Side-chain swaps in a minibinder directed at a YokE-like PH domain

The binder covers a surface of strands and adjoining loops on a YokE-like PH domain-containing protein from Actinocatenispora, where aromatic and aliphatic side chains lie among arginines. All structures and binding effects described here are computed rather than measured, and may be mistaken.

Target sequence, possibly a single domain of the protein: MDTFSLSLLPAAADAGLDTLTVSRHVPVFRRDVGRHDTTLAVAQCVDPNRFINAGLVLLLTRRRLVVTRQSRLFDRVRPLISADLTELAEIDWTPRDRIGLLDLRFAVDGDRHHLWVRAPHRQQLGHLVSVFGRTFAAGTDELAARRHAPGRNIPRQR

Starting binder, a helical design of 87 residues: DFENFILMLLGYSDRSSDEELEELFDRLLDIYRSVRNGRGVDLARVYRVSRRVIERLKARGVIDEEQFEEAMDNLIRYLREEAERRQ

A model of the two together, with the target as the first chain:
Amino acid sequence: MDTFSLSLLPAAADAGLDTLTVSRHVPVFRRDVGRHDTTLAVAQCVDPNRFINAGLVLLLTRRRLVVTRQSRLFDRVRPLISADLTELAEIDWTPRDRIGLLDLRFAVDGDRHHLWVRAPHRQQLGHLVSVFGRTFAAGTDELAARRHAPGRNIPRQR
Amino acid sequence: DFENFILMLLGYSDRSSDEELEELFDRLLDIYRSVRNGRGVDLARVYRVSRRVIERLKARGVIDEEQFEEAMDNLIRYLREEAERRQ
């Protein structure tokens, strides 16, 4: 079992994802995620600006952000968003404590996205805030290190 | 699922400057918290509050007729499913 799969299962359990949901979305995640990548968070989410009945799942790893959707008509899971973390722009994450979710906004290739990321309880919301904070606010040095694994070029500031 | 449906109604209500939707938001939020925590909810109350929100969204032009019909169909379906589960 690879590092991605070993890290995904506990994260899915903590996020309250049922086994059927996980089994349907994992094959799609594996198309976009390397075997040695590490799951940082997985969660159900919704687009608060659309009135469609959508089964969205967000996956955040050390290298990628992937959002998948299960279609009711085809009973299939398809990627909606799949991006390297370095391709994300204008990322903003805000806990909405009254609702109990993370308000997430970002851009990929000029397309803006807005998601409400579900947390089944306060501890999971705290985990989401911590993961996004460590991943994006600590930011440039860690992302640069990921890009610079074997054969590295060290960025110059001047 | 039913939790996601209520969240979508909350999202539309949260973005509105409509005074009635602001008042209904707190009622929707209470329903959402009850569903999320596995507590029993009064299905008649869920229907009344959700219907008022959907009707107000339509009246304000936030959703069109097709979206209104879809929302009402989903509401009725989710309530029927929950009522059957309790039997």
């Amino acid at each position: 079992m690879d590092t991605f799969s070993l890290s995904l299962l506990p994260a899915a359990a903590d996020a309250g994802l049922d086994t059927l949901t996980v089994s349907r979305h994992v094959p799609v995640f594996r198309r976009d995620v390397g075997r040695h990548d590490t799951t940082l968070a997985v969660a159900q989410c919704v687009d608060p600006n659309r009135f469609i009945n959508a089964g969205l799942v967000l996956l955040l790893t050390r290298r990628r952000l992937v959002v998948t959707r299960q279609s009711r008509l085809f009973d299939r899971v398809r990627p909606l968003i799949s991006a390297d973390l370095t391709e994300l722009a204008e990322i903003d994450w805000t806990p909405r404590d009254r609702i109990g979710l993370l308000d997430l906004r970002f851009a990929v290739d000029g397309d803006r996205h807005h998601l409400w990321v579900r947390a089944p309880h306060r501890q999971q919301l705290g985990h989401l805030v911590s993961v996004f904070g460590r991943t994006f606010a600590a930011g440039t040095d860690e992302l640069a290190a990921r890009r610079h694994a074997p054969g590295r070029n060290i960025p110059r500031q001047r | 699922d039913f939790e996601n449906f209520i969240l979508m109604l909350l999202g539309y209500s949260d973005r509105s400057s409509d005074e009635e939707l602001e008042e209904l938001f707190d009622r929707l939020l209470d329903i959402y918290r009850s569903v999320r925590n596995g507590r029993g909810v009064d299905l008649a109350r869920v229907y009344r509050v959700s219907r008022r929100v959907i009707e107000r969204l339509k009246a304000r032009g936030v959703i069109d007729e097709e979206q209104f019909e879809e929302a009402m169909d989903n509401l009725i379906r989710y309530l029927r499913e929950e009522a059957e589960r309790r039997q």

Each candidate is made from, and compared with, the best design so far, called the baseline. Residues belong to the binder unless identified as the target's.

Candidate 1. The swap p.Arg36Val replaces a helix 2 arginine that hydrogen-bonds to the backbone of target Ile99. Built from the starting design, the variant is predicted to be by far the weaker binder and is discarded. It has no reliable modelled position on the target. Valine's short, nonpolar side chain cannot supply the hydrogen bond, which may explain the loss.

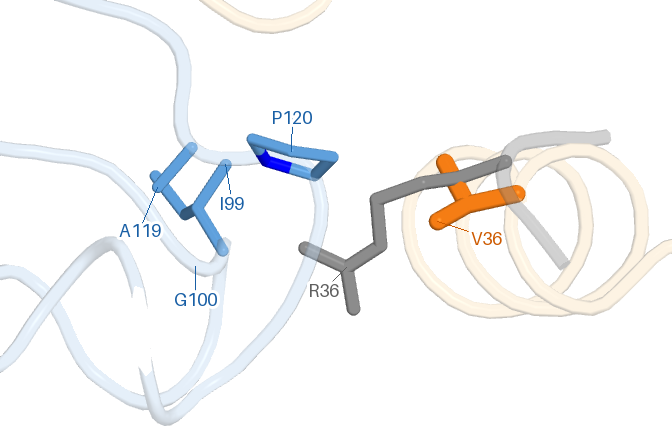
The p.Arg36Val swap, with the old side chain in gray, the new one in orange, and target Ile99, Gly100, Ala119 and Pro120 in blue. Dashes in these pictures mark polar contacts in a single prediction; the discussion ignores those that don't recur across predictions.

Candidate 2. The pair p.Tyr32His/p.Ile54Gly alters a helix 2 tyrosine resting on target Ile99 and a helix 3 isoleucine with no consistent target contact. It seems from the prediction that this variant binds much less strongly than the baseline, which stands. Its placement is uncertain. Histidine offers less nonpolar surface and glycine may destabilize helix 3, but their effects cannot be separated.

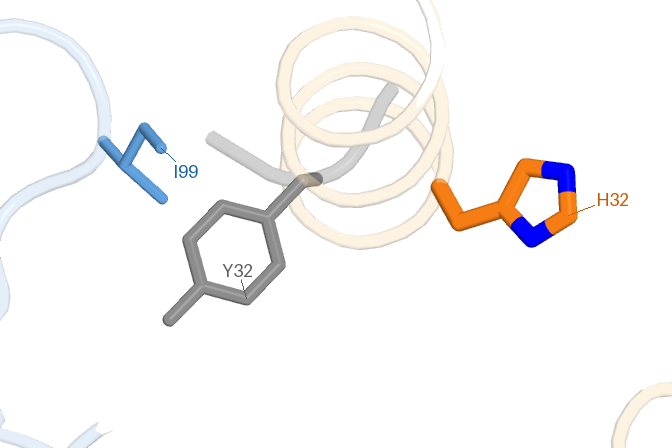
The p.Tyr32His swap beside target Ile99.

Candidate 3. In helix 1, p.Gly11Met adds a side chain where glycine only grazes target Pro48 and Trp116. In the model, this renders the binder less sticky toward the target, so glycine stays. Met11 lies against target Ile99, Leu101 and Trp116, and Met8 also reaches that tryptophan. Added contact is thus no guarantee of improvement; the bulk may keep the helix from seating well.

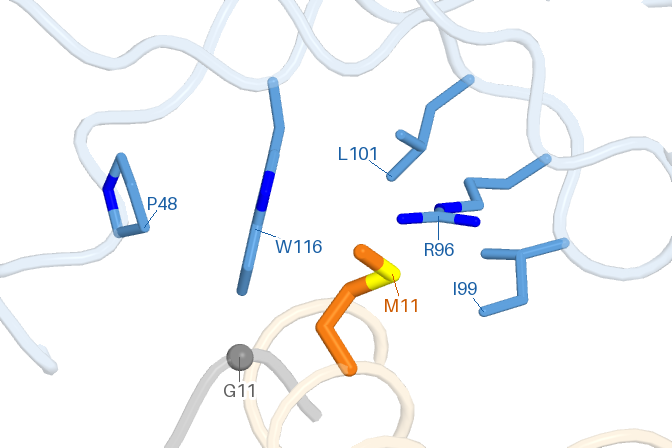
The p.Gly11Met swap among target Pro48, Arg96, Ile99, Leu101 and Trp116.

Candidate 4. The swap p.Phe2Leu affects a helix 1 residue with no lasting target contact. Predicted affinity goes down, and the swap is dropped. Leu2 likewise has no regular partner, while Met8 gains contact with target Arg50. The contacts do not explain the decline.

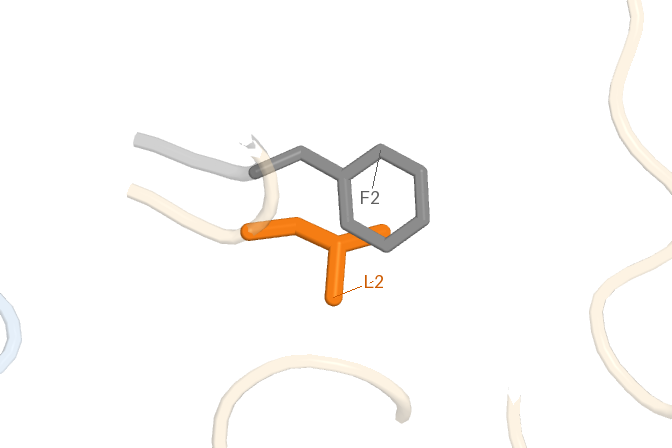
The p.Phe2Leu swap, with no target residue near enough to draw.

Candidate 5. The pair p.Glu3Asp/p.Arg77Tyr shortens a helix 1 acid salt-bridged to target Arg118 and replaces a helix 4 arginine close to target Arg72. Of the two designs, the better predicted binder is the variant, which becomes the baseline. Asp3 keeps the salt bridge, Tyr77 rests against target Arg72, and Glu70 gains a salt bridge to target Arg50 and a hydrogen bond to the backbone of target Phe51. Relief of repulsion between positive charges is a plausible cause, although neither swap is tested alone.

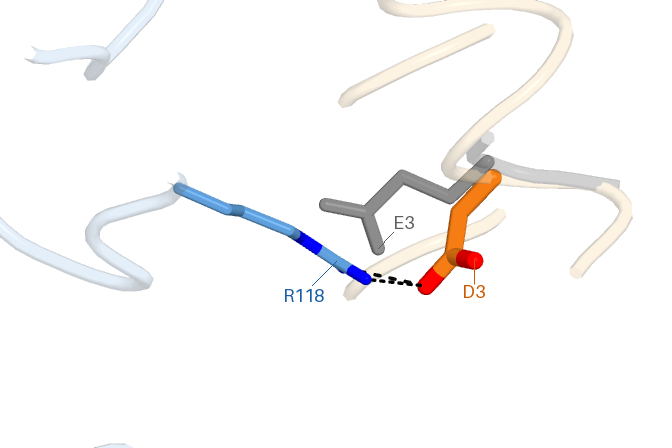
The p.Glu3Asp swap beside target Arg118.

Candidate 6. The swap p.Ile63Leu changes a loop residue that just brushes target Phe51. Derived from the baseline, the variant is computed to be neither appreciably stronger nor weaker, and is not kept. Leu63 and Glu70 now lie against target Phe51 while Gln67 loses contact with it, so the gains and loss may cancel.

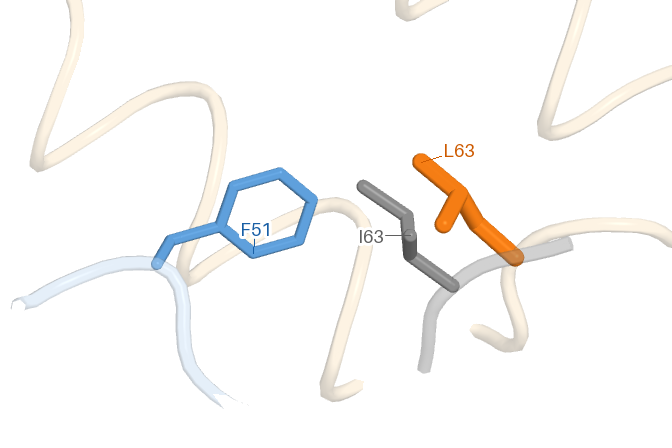
The p.Ile63Leu swap beside target Phe51.

Candidate 7. The set p.Arg15Leu/p.Arg33Phe/p.Tyr77Leu spans helices 1, 2 and 4. Arg15 sits near the like charge of target Arg105, Arg33 grazes target Arg98, and Tyr77 leans on target Arg72. The modelled variant appears to bind far less strongly than the baseline and is set aside. Leu15 and Phe33 find no stable partners, and Leu77 scarcely reaches target Arg72. Lost tyrosine packing and nonpolar groups left without partners could both contribute.

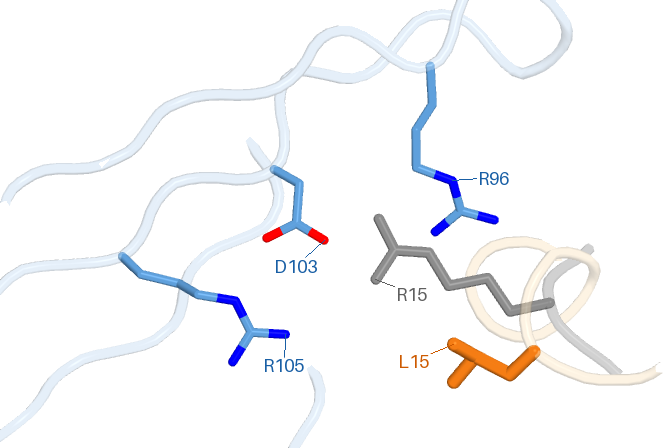
The p.Arg15Leu swap near target Arg96, Asp103 and Arg105.

Candidate 8. The swap p.Leu7Phe enlarges a helix 1 residue that contacts target Leu101 and Arg118. It is predicted to render the binder much stickier toward the target, and is carried forward. Phe7 keeps those contacts and adds target Val46 and Trp116. The broad, flat ring probably fills this largely hydrophobic patch on the strands more completely than leucine does.

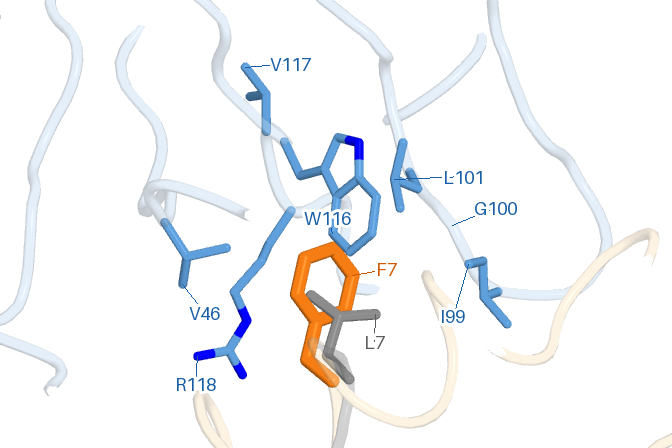
The p.Leu7Phe swap among target Val46, Leu101, Trp116 and Arg118.

Candidate 9. The set p.Phe7Ala/p.Leu29Gln/p.Asn74Leu removes that ring, a helix 2 leucine skimming target Arg98, and a helix 4 asparagine hydrogen-bonded to the backbone of target Phe51. Predicted affinity falls sharply, and the baseline is retained. No dependable complex emerges. Alanine presumably leaves the hydrophobic patch unfilled, and the Leu74 side chain cannot hydrogen-bond, but each swap's share is unknown.

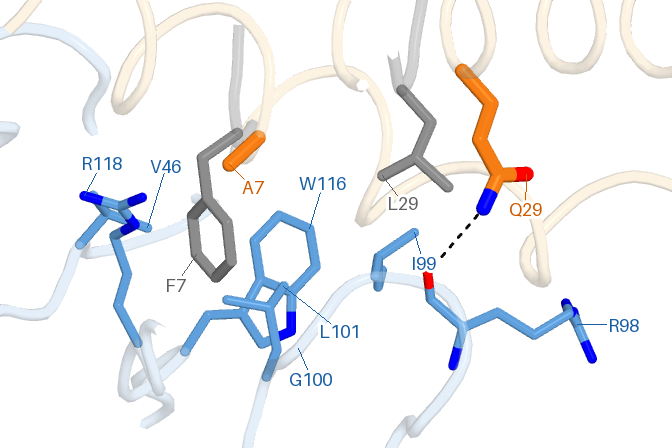
The p.Phe7Ala and p.Leu29Gln swaps with target Val46, Arg98, Ile99, Leu101, Trp116 and Arg118.

Candidate 10. The swaps are p.Leu9Glu/p.Asp14Gln/p.Leu29Phe. In helix 1, Leu9 touches target Phe51, while Asp14 meets target Ile99 and forms salt bridges with target Arg96 and Arg98; Leu29 grazes the latter arginine. Between baseline and variant, the better computed binder is the baseline, by a wide margin, and it remains. The variant cannot be placed with confidence. A charge beside target Phe51 and the loss of the acid at position 14 are both possible costs.

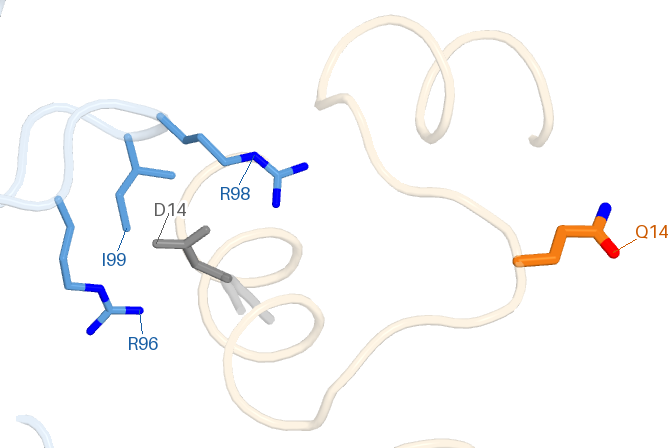
The p.Asp14Gln swap near target Arg96, Arg98 and Ile99.

Candidate 11. Here p.Asp14Gln alone neutralizes the acid paired with target Arg96 and Arg98. Made from the baseline, this variant is the weaker predicted binder and is rejected. Gln14 touches and hydrogen-bonds to target Arg96, but the salt bridges and the contact with target Ile99 disappear. A neutral amide seems a poor substitute for negative charge at this basic site.

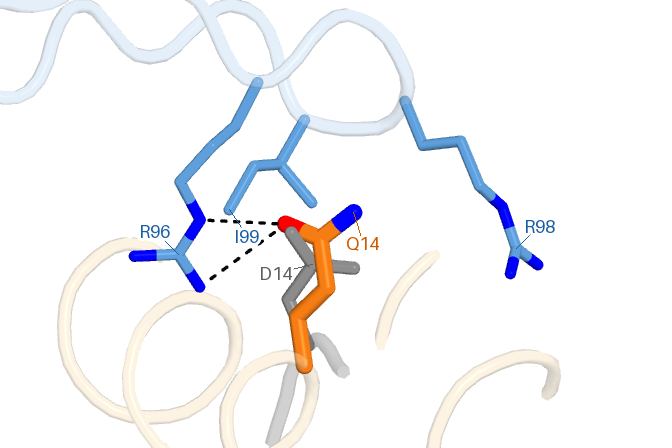
The p.Asp14Gln swap with target Arg96, Arg98 and Ile99.

Candidate 12. The pair p.Phe7Leu/p.Asp14Glu replaces the ring on the hydrophobic patch and lengthens the acid bridging target Arg96 and Arg98. The prediction suggests that the variant binds less strongly than the baseline, so neither swap is kept. Leu7 touches target Ile99, Leu101 and Arg118 but misses target Val46 and Trp116, and Glu14 pairs only with target Arg96. Tyr32 loses a hydrogen bond to target Arg118, as does Asn74 to the backbone of target Phe51. Poorer filling of the patch would agree with candidate 8.

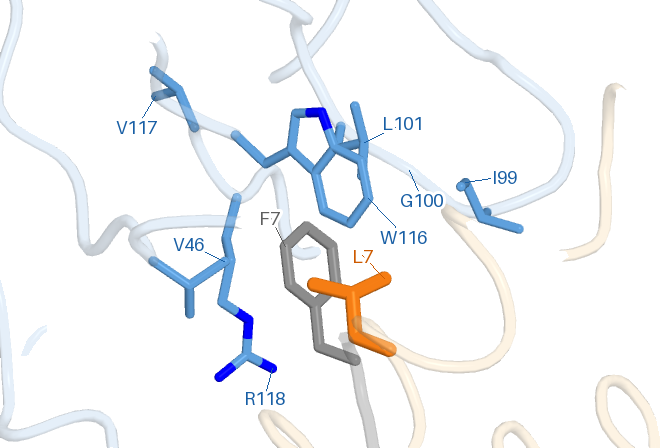
The p.Phe7Leu swap among target Val46, Ile99, Leu101, Trp116 and Arg118.

Candidate 13. The set p.Phe7Tyr/p.Phe25Leu/p.Glu70Asp adds a hydroxyl to the ring on the patch and trims two other residues. Phe25 in helix 2 lies on target Arg98 and Ile99, and Glu70 in helix 4 engages target Arg50, Ile52 and the Phe51 backbone. Together the swaps make the modelled binder far less sticky, and all are dropped. Tyr7 hydrogen-bonds to the backbone of target Gly100 and Val117 but leaves target Trp116. Leu25 loses target Ile99, Asp70 forms no salt bridge, and Leu9, Gln67 and Asn74 let go of target Phe51. The new bonds apparently cannot offset these scattered losses.

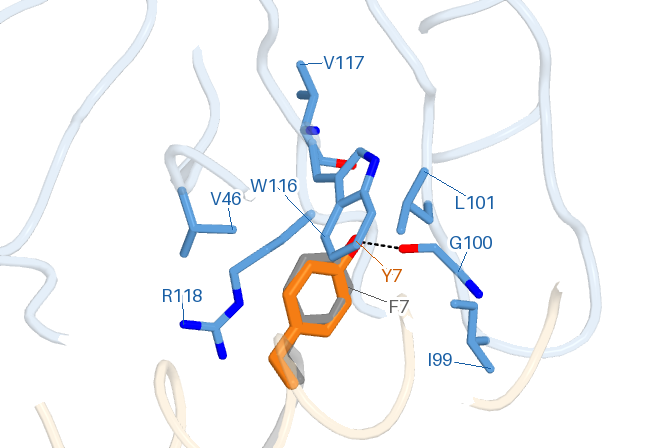
The p.Phe7Tyr swap among target Val46, Gly100, Leu101, Trp116, Val117 and Arg118.

Candidate 14. The set p.Asp1Asn/p.Leu29Asn/p.Glu70His changes two residues that lightly touch target Gln44 and Arg98, respectively, and the glutamate paired with target Arg50. Predicted affinity goes down, leaving the baseline unchanged. Both asparagines stay at the margins. His70 rests on target Phe51 without the former salt bridge or backbone hydrogen bond, and Phe5 loses contact with that ring. The missing polar bonds are a likely, though unisolated, cause.

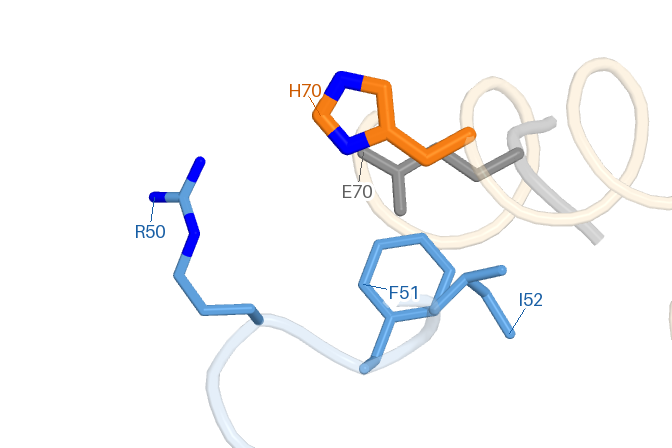
The p.Glu70His swap beside target Arg50, Phe51 and Ile52.

Candidate 15. The swaps are p.Met8Val/p.Tyr12His/p.Asp26Pro. In helix 1, Met8 contacts target Val46, Pro48 and Phe51, while Tyr12 touches target Phe51 and Trp116 and hydrogen-bonds to the backbone of target Pro48. Asp26 in helix 2 has no regular target partner. Of the two designs, the variant is expected to bind better, and it becomes the baseline. Val8 gives up only target Pro48, His12 preserves the tyrosine's contacts, and Pro26 remains unengaged. Ile63 and Glu70 settle against target Phe51, and Glu70 adds a hydrogen bond to the backbone of target Ile52. Smaller helix 1 side chains may let this target loop fit more closely, but no single swap can be credited.

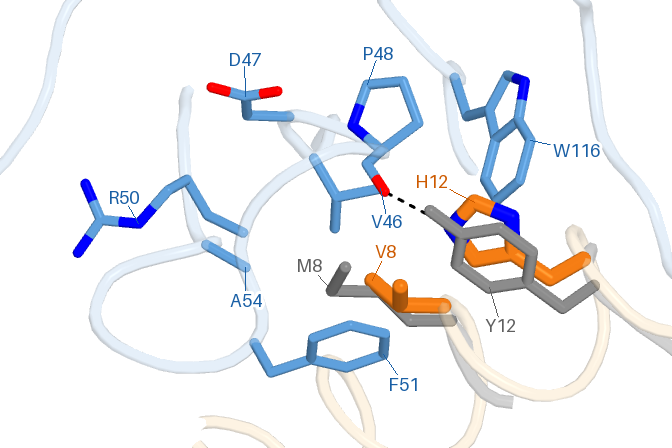
The p.Met8Val and p.Tyr12His swaps with target Val46, Pro48, Phe51 and Trp116.

Candidate 16. On its own, p.Asp14Glu extends the acid that contacts target Arg96, Arg98 and Ile99. Built from the new baseline, the variant is predicted to bind about equally well, and aspartate stays. Glu14 loses target Arg98 but keeps the salt bridge to target Arg96 and the contact with target Ile99. Taken with candidate 11, this suggests that charge matters more than length here.

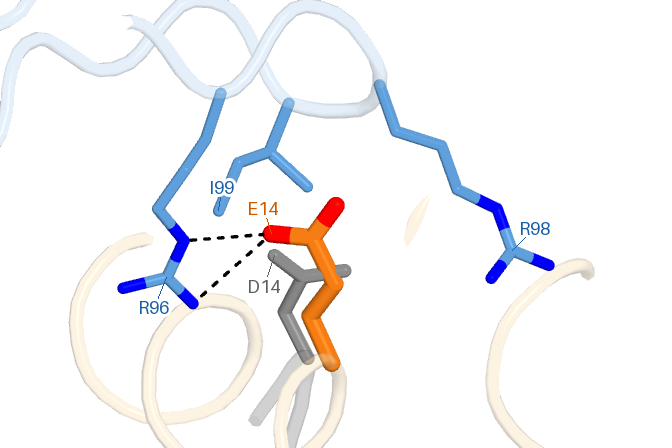
The p.Asp14Glu swap near target Arg96, Arg98 and Ile99.

Candidate 17. The pair p.Phe7Leu/p.Glu70Asp shrinks the residue on the hydrophobic patch and the acid bonded to target Arg50 and the backbone of target Phe51 and Ile52. It seems from the model that the variant binds less strongly than the baseline, and it is not adopted. Leu7 misses target Trp116, and Asp70 only skims the target loop. His12, Asp14 and Tyr32 also lose contacts. Both replacements probably lack the necessary reach, although only the effect at position 7 has been isolated.

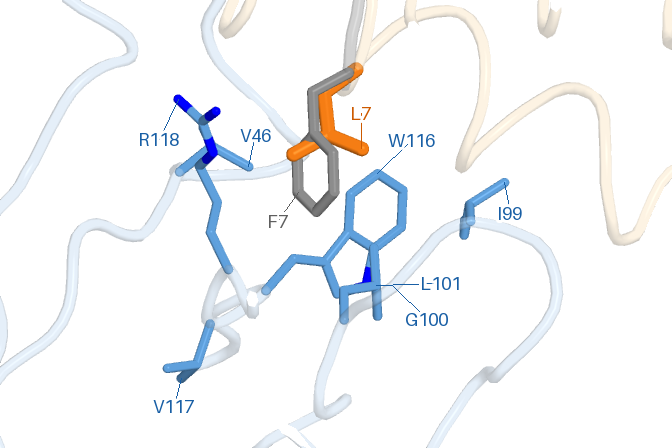
The p.Phe7Leu swap with target Val46, Leu101, Trp116 and Arg118.

The best design overall is candidate 15, which carries p.Glu3Asp/p.Leu7Phe/p.Met8Val/p.Tyr12His/p.Asp26Pro/p.Arg77Tyr. It is predicted to bind far better than the starting design, and its interface is modelled with confidence.

Final sequence: DFDNFIFVLLGHSDRSSDEELEELFPRLLDIYRSVRNGRGVDLARVYRVSRRVIERLKARGVIDEEQFEEAMDNLIYYLREEAERRQ

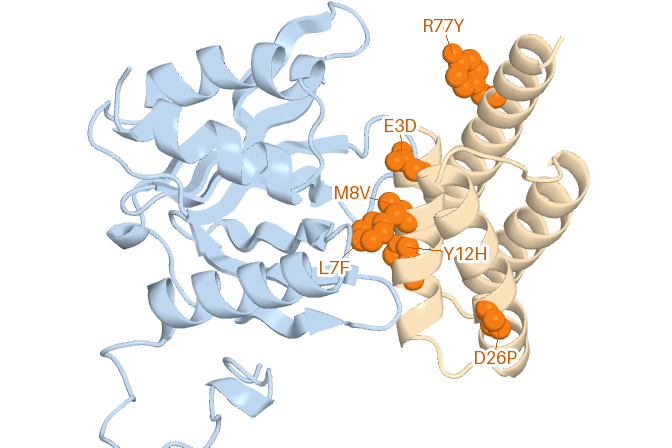
The final complex, with the target in pale blue, the binder in pale orange, and side chains that differ from the start as orange spheres.

The predictions favor a binder anchored through helix 1. Single swaps support phenylalanine at position 7, against target Val46, Leu101, Trp116 and Arg118; an acid of either length at 14, facing target Arg96; and glycine over methionine at 11. They also favor keeping Arg36, which ends up against target Pro120, and Phe2, whose role is unexplained.

Combined swaps give less certain support for glutamate at 70, long enough to reach target Arg50 and the adjacent backbone, and for tyrosine rather than arginine at 77. The favored design also surrounds target Phe51 with Phe5, Val8, Leu9, His12 and Ile63, bonds to its backbone through Asn74, covers target Ile99 with Phe25, and meets target Arg118 with Asp3 and Tyr32. The predictions argue against shrinking residue 7 or neutralizing residue 14 and, more tentatively, against shortening or neutralizing residue 70 or placing a charge at position 9.